The target is a gene transfer agent family protein from Haematobacter.

Target sequence: MANSFLGEVKVVANGSTFTLRLDFNAMCAFEDASGGTSSFDLLARYEVGAIRATEMRLLIWAALQHHHPDTTHETAGDVLSADGAILRRLIAAAAPATPEDAKGRRKKQ

Starting minibinder sequence: SDVEVRMKYREGENGPELLFIIEYKGKEFEVFFDLEEFEIEDPENLSPEQREFFEENPQYYSVFRIFAYIYLN

Computed backbone of the complex, before any changes:
Amino acid sequence: MANSFLGEVKVVANGSTFTLRLDFNAMCAFEDASGGTSSFDLLARYEVGAIRATEMRLLIWAALQHHHPDTTHETAGDVLSADGAILRRLIAAAAPATPEDAKGRRKKQ
Amino acid sequence: SDVEVRMKYREGENGPELLFIIEYKGKEFEVFFDLEEFEIEDPENLSPEQREFFEENPQYYSVFRIFAYIYLN
């Protein structure tokens, strides 16, 4: 199945294939596990390149929950180590227009 | 940061909308996002509070779009 078509991306880590999905339930899972960090704050920090390592790992963990509900934070870290661009790929799959891709029309200064 | 955002869904006059409720610099105001056009409503006619917010925090144009897409999928 095309993982990008469903807003999903795949990563091989530790010899296993993981399928990640950044959907509304993933955003809720992040907020629940973070102890109060809003997902709006998280994405705002992501957009300006200020996301923290533990936040990134927790978001990856949250994105794993749909297909891999038994994964640990440590496994999410392994996924990040296997694919350093995974969060960018996830965001692009969830919101198909990136500034570079969707904005052949990016003409604002 | 000093930005707090909450989100609500509603059926607006022009179809389904997301309502982003923003608390910034001691003020609370709203940004409406049209789910059919997939764009902030009336981007050319922002209120003074909305304009100030986006001028100082332009990353939120992208953040709201990402959330809208995630909400629909």

All structures and binding effects described here come from computation rather than experiment.

Q: What does Q59E, in the binder's second helix, do to the starting design?

A: Predicted affinity increases. Glutamate lies against target A44 and V48, just as the similarly sized glutamine does, so the contacts do not explain why the added negative charge is favored. This design becomes the parent sequence, on which further substitutions are made and judged.

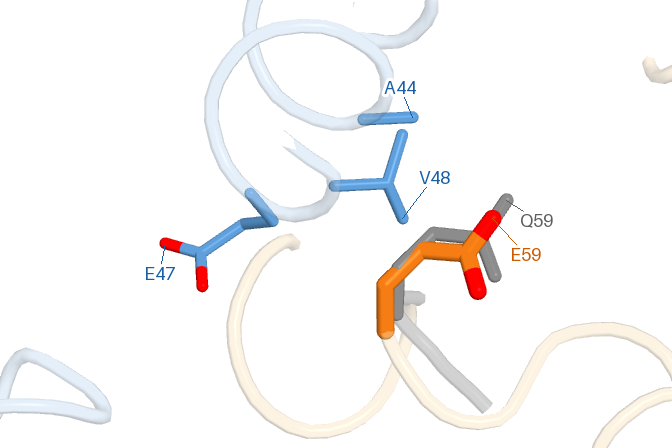
Q59E beside target A44, E47 and V48, with the old side chain gray, the new one orange and target residues blue. These views use one predicted model apiece and draw its polar contacts as dashes; a bond that most other predictions lack is treated as absent in the text.

Q: How does V3N+V63E compare with the parent sequence?

A: It ranks far lower, with no reliably modelled complex, and is dropped. In the parent, loop residue V3 only grazes target D41, whereas V63 in the second helix nestles against target F40, L43 and A44. Burying a charge in that nonpolar patch is the likelier cause, though the two substitutions are not tested separately.

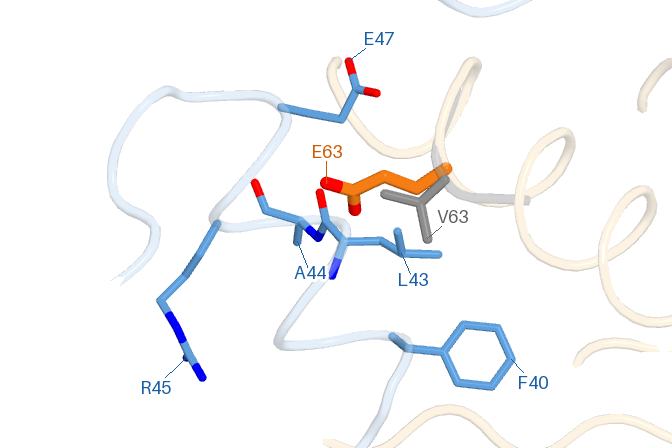
V63E, laid onto the earlier design's pose, with target F40, L43, A44, R45 and E47.

Q: What is expected of F20E+Y71L?

A: The pair is expected to hurt greatly and is discarded. The parent's F20, on the second strand, meets target F40, and its Y71, in the second helix, meets target F24. With one ring replaced by an acid and the other by a smaller aliphatic group, the binder cannot be placed with confidence. Either lost aromatic pairing could be responsible.

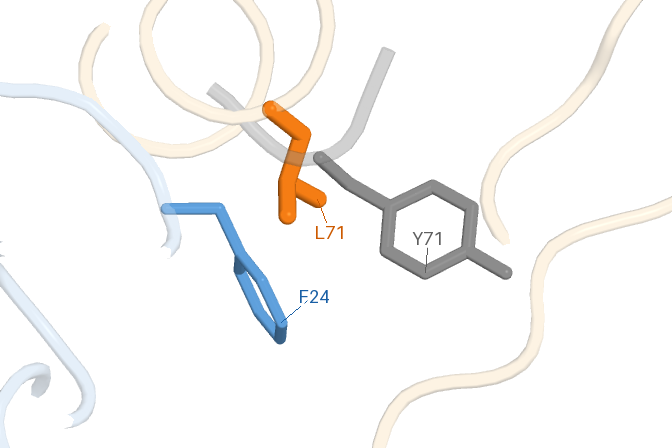
Y71L next to target F24.

Q: Where does R65M, in the second helix, rank?

A: It ranks lower, so arginine stays. R65 brushes target A97, while methionine brushes target A102 instead. Elsewhere, binder F38 gains contact with A102, and binder S62 loses its hydrogen bond to target E47. This peripheral position may suit a polar side chain better, but these small shifts do not establish a cause.

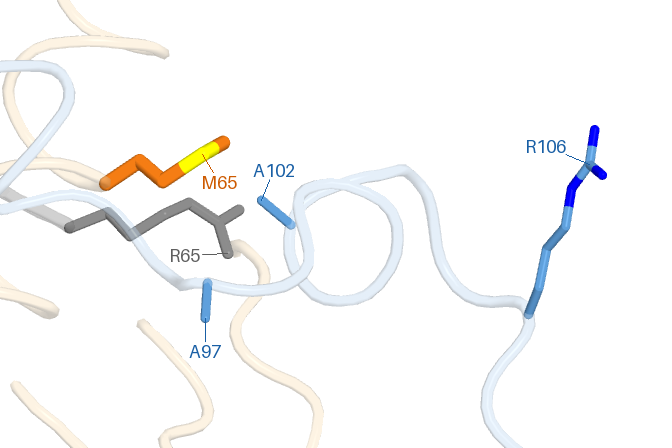
R65M with target A97, A102 and R106.

Q: What happens with E59Y+R65Q, both in the second helix?

A: Predicted affinity decreases sharply, and the parent sequence stands. A bulky ring replaces the glutamate lying against target A44 and V48, and the arginine near target A97 becomes shorter and neutral. No trustworthy arrangement of the complex emerges, so crowding and the loss of charges both remain only possibilities.

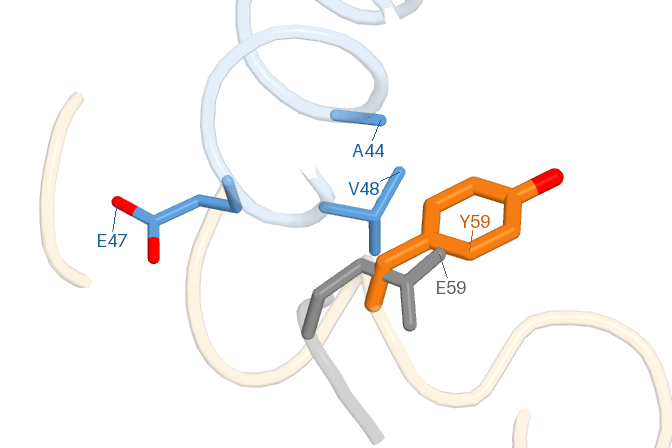
E59Y near target A44, E47 and V48.

Q: How does the design with K8E+I66S fare?

A: It ranks much lower, lacks a dependable binding geometry and is set aside. The parent's K8, on the first strand, has no consistent contact with the target, but I66 in the second helix fits against target L43, I91 and A95. Small, polar serine probably leaves that hydrophobic site unfilled, although the charge reversal at binder position 8 may contribute.

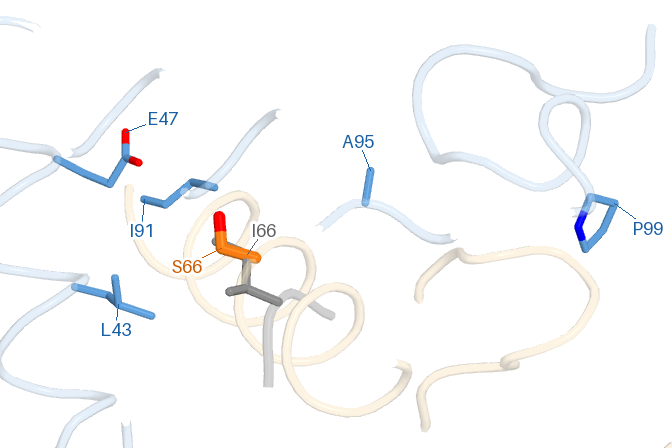
I66S among target L43, E47, I91, A95 and P99.

Q: What is the effect of D2G+N73Q, in the loops at the binder's two ends?

A: The pair is expected to help. Binder position 2 has no lasting target contact in either form, and neither does N73. Glutamine, one methylene longer, hydrogen-bonds to the backbone of target L22 and A94 and rests against D23 and A94. That extra reach plausibly explains the gain, even though binder I70 loses contact with target F24. Both substitutions join the parent sequence.

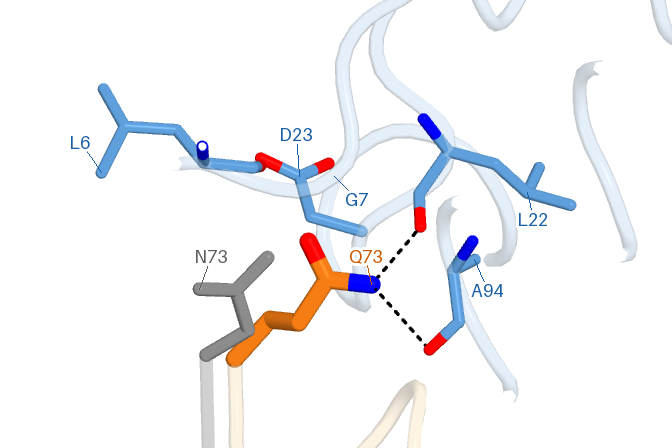
N73Q with target L6, G7, L22, D23 and A94.

Q: What follows from I70G+Q73D?

A: There is a large decrease in predicted affinity, and neither substitution is kept. Glycine removes the second-helix side chain that covers target L22, D23 and M27, and may also loosen the helix. Aspartate is shorter than glutamine and lacks its amide donor, so it may be unable to keep the bonds to the target backbone. Both ideas are inferences, since the binder's placement is uncertain.

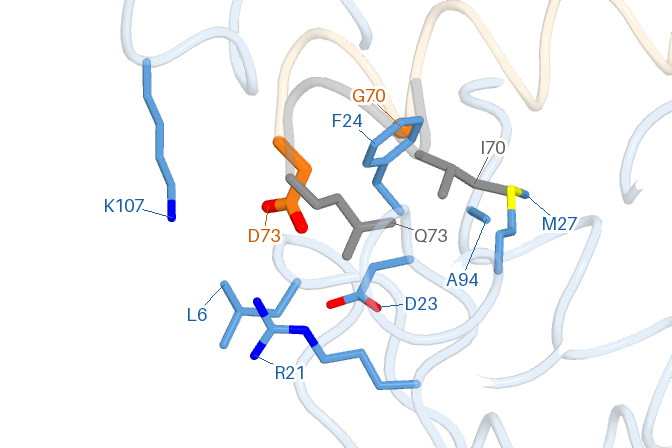
Q73D and I70G with target residues including L6, D23, F24, M27 and A94.

Q: How does F20Y+F67M rank?

A: It ranks higher and becomes the parent sequence. On the second strand, Y20 preserves the aromatic contact with target F40. In the second helix, M67 keeps target F40 and L43 but gives up F24 and S39. Meanwhile, binder M7 gains target F40, binder I70 regains target F24, and binder I66 loses target I91. Flexible methionine may let its neighbors settle more favorably, but the credit cannot be assigned to either substitution alone.

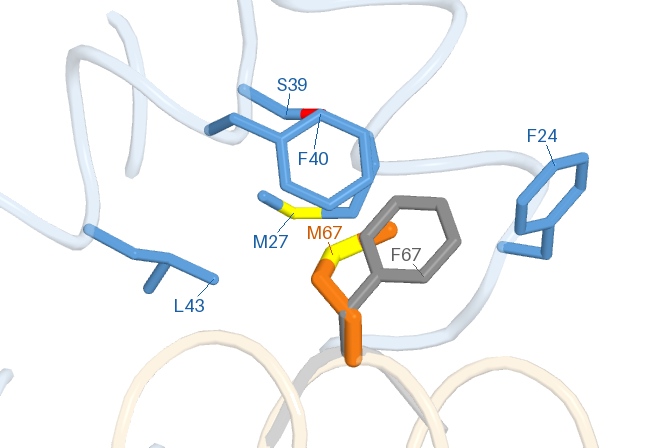
F67M with target F24, M27, S39, F40 and L43.

Q: What does F38Y+I66V do?

A: It is expected to hurt, so the parent is retained. On the fourth strand, Y38 trades a glancing contact with target R106 for a fuller one with A102. Binder V66 still reaches target L43 and A95, but binder R65 loses a hydrogen bond to the backbone of target P96. The smaller valine may fill its site less well, though the tyrosine or the lost bond could also matter.

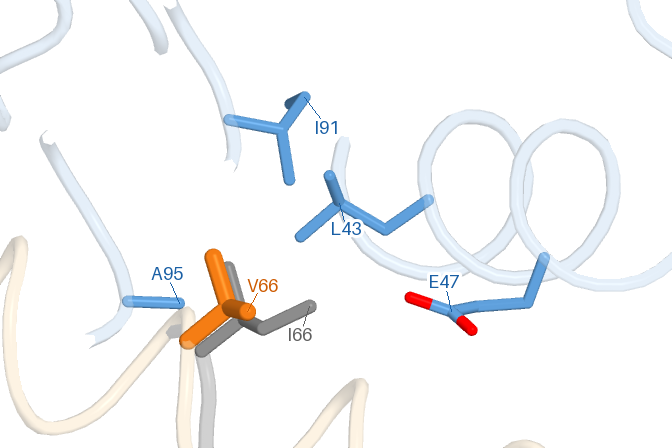
I66V with target L43, E47, I91 and A95.

Q: How does the loop substitution L35Q affect the design?

A: Predicted affinity is about the same. Leucine and glutamine both merely skim target R106, which suggests that polarity here matters little to the interface. Binder Y69 picks up target A94 without evident benefit, and the parent keeps L35.

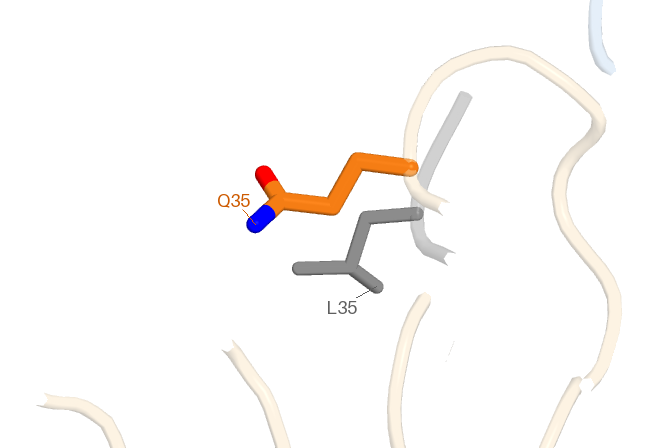
L35Q, with no target residue close enough to be drawn.

Q: What comes of E59H+I70F, both in the second helix?

A: The design ranks lower and is not carried forward. H59 keeps the contacts with target A44 and V48. F70 retains target L22, D23 and M27 and adds L43 and A94, but loses F24, which binder M67 now touches. The bond from binder R65 to target P96 also disappears. The larger ring may shift the helix unfavorably, although removing the glutamate could account for the decline too.

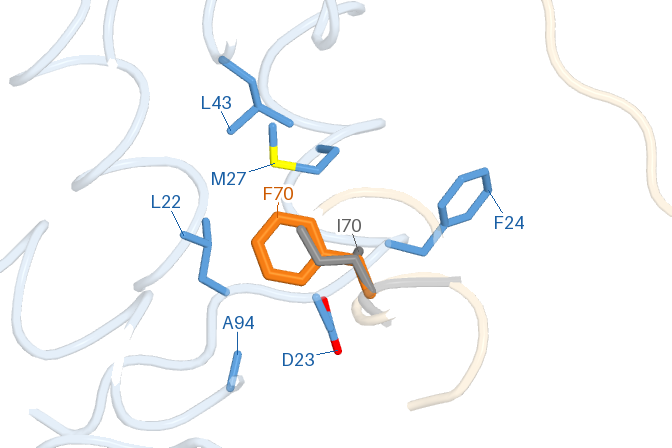
I70F with target L22, D23, F24, M27, L43 and A94.

Q: And what about Y69N+I70F, neighbors in that same helix?

A: Predicted affinity decreases, leaving the parent unchanged. N69 holds target A95 and P96 and exchanges A102 for A94. F70 again reaches target L43 and A94, and its backbone hydrogen-bonds to that of target F24. Nearby contacts reshuffle: binder I66 swaps target A95 for I91, binder M67 swaps target L43 for F24, and binder R65 loses its bond to P96. Both F70 designs rank lower, hinting that the ring is too bulky, but neither isolates it.

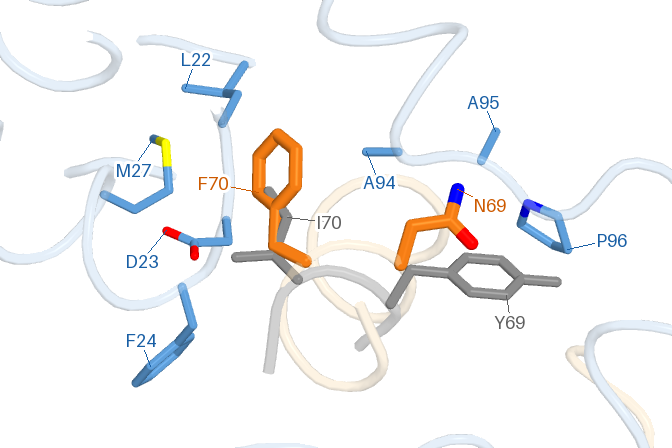
I70F and Y69N with target L22, D23, F24, M27, A94, A95 and P96.

Q: Where does F38I, on the fourth strand, leave the design?

A: It ranks about level with the parent and is not adopted. Phenylalanine makes only a marginal contact with target R106, and isoleucine makes none that persists, so the ring appears to contribute little.

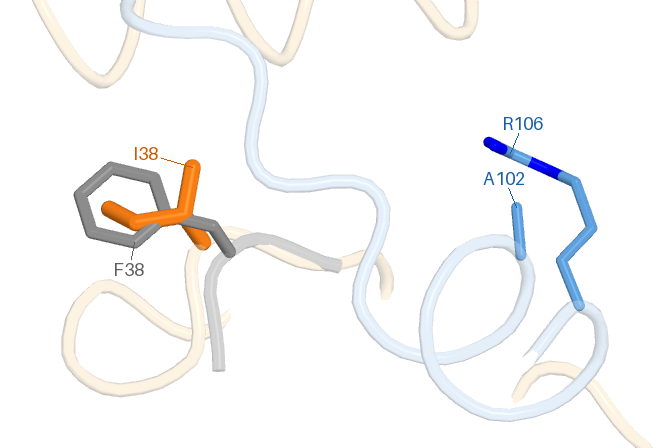
F38I near target A102 and R106.

Q: What is the result of S62P, in the second helix?

A: It is expected to make little difference. Proline cannot reproduce serine's hydrogen bond to target E47, but it still lies against that residue, so the bond seems dispensable. Proline often disrupts helices and may be tolerated here because it falls early in this one. The parent keeps serine.

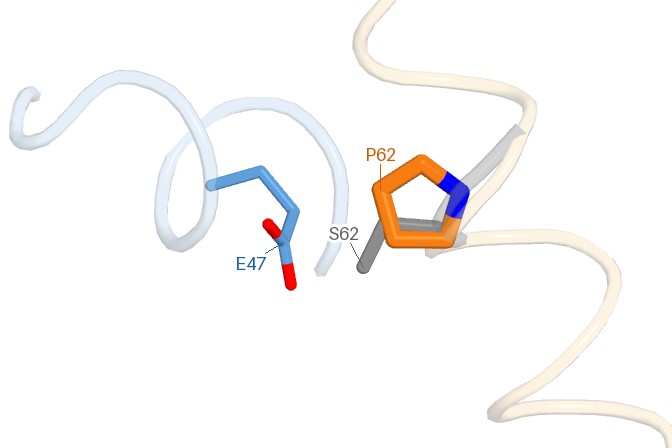
S62P beside target E47.

Q: How does S1A+Y69F compare with the parent sequence?

A: Predicted affinity is essentially unchanged, and the pair is not kept. At the binder's N terminus, alanine gives up a hydrogen bond to target D41. In the second helix, F69 stays on target A95 and P96 but leaves A102, while binder I66 recovers target I91. Neither hydroxyl group looks essential, unless opposing effects cancel.

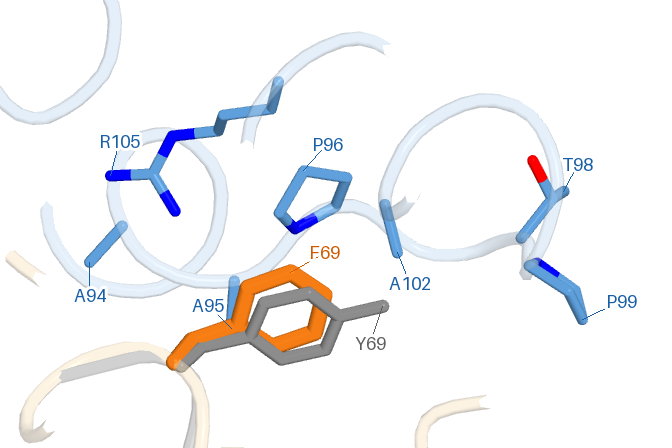
Y69F with target residues including A94, A95, P96 and A102.

Q: What do the loop substitutions E36R+Q73L bring?

A: Predicted affinity increases, and both enter the parent sequence. Binder position 36 does not engage the target steadily with either charge. At position 73, leucine gives up glutamine's hydrogen bond to the backbone of target L22 and settles against target L6, G7, D23 and A94. Binder I66 also regains target I91, while binder M67 loses target L43. The new nonpolar contact is the likelier explanation, though a longer-range charge effect from R36 is possible.

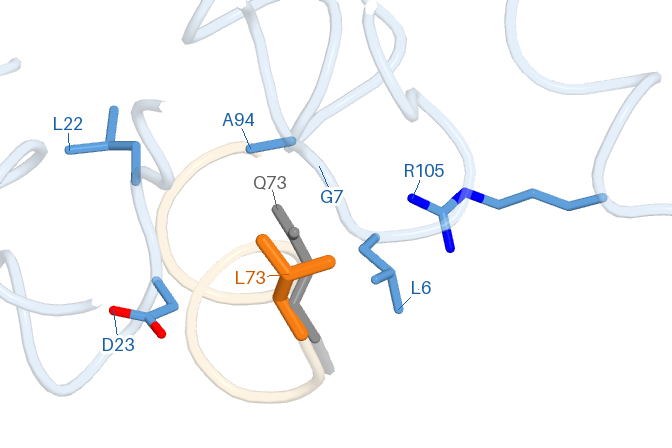
Q73L with target L6, G7, L22, D23, A94 and R105.

Q: How does I66S+L73Q fare?

A: It ranks far lower and is rejected. Where binder I66 sits firmly against target L43, I91 and A95, serine only grazes L43 and E47. The terminal Q73 keeps target D23 and A94 but loses L6 and G7. The hydrogen bonds from binder S62 and R65 vanish, as does the contact of binder I70 with target F24. Since glutamine is tolerated at position 73 in earlier parents and both I66S designs fall steeply, serine is probably the main cause.

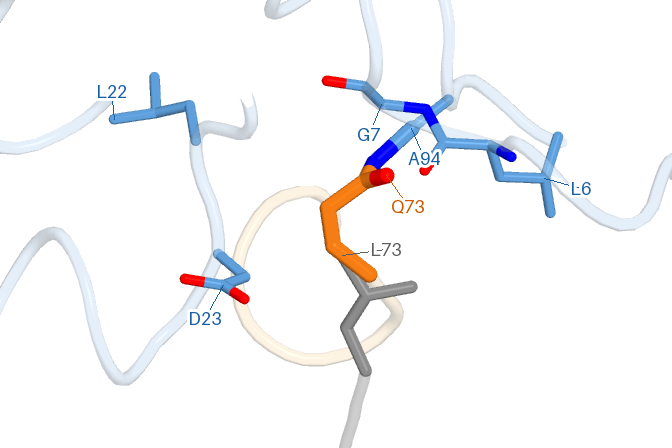
L73Q with target L6, G7, L22, D23 and A94.

The best design overall carries D2G+F20Y+E36R+Q59E+F67M+N73L. It ranks far higher than the starting design, and its interface is predicted with confidence.

Final sequence: SGVEVRMKYREGENGPELLYIIEYKGKEFEVFFDLREFEIEDPENLSPEQREFFEENPEYYSVFRIMAYIYLL

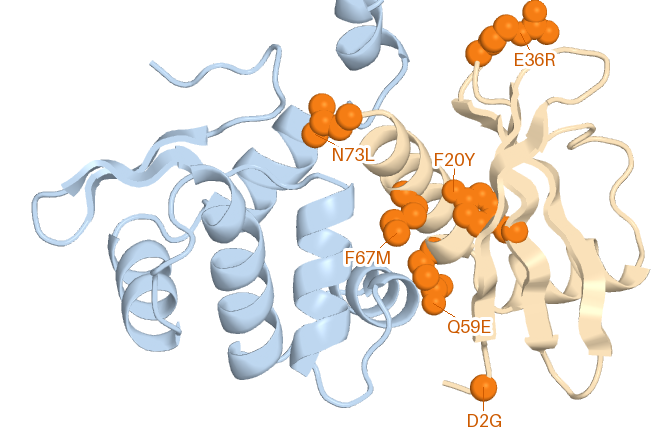
The whole final complex, with the target pale blue, the binder pale orange and side chains that differ from the start as orange spheres.

Against this target, the predictions favor a binder whose second helix presents a largely hydrophobic face. Binder V63 sits on target F40, L43 and A44; binder I66 on target L43, I91 and A95; and binder I70 on target L22, D23, F24 and M27. Branched nonpolar side chains appear to suit all three sites. Binder V5, M7, Y20, F64 and M67 surround target F40, with Y20 and M67 favored as a pair. Aromatic rings at binder positions 69 and 71 cover target A95 and P96, and target F24, respectively.

At the edges, the predictions prefer glutamate to glutamine at binder position 59 and arginine to methionine at 65. Position 73 seems to need a side chain that reaches the target, with leucine appearing in the best design. Binder positions 1, 35, 38 and 62 each tolerate a substitution.

The changes to avoid, judging mostly from paired substitutions, are charges at binder positions 20 and 63, a smaller or polar residue at 66, and either glycine or a bulky ring at 70. Overall, well-fitted nonpolar surfaces seem to matter more to predicted affinity than any single hydrogen bond.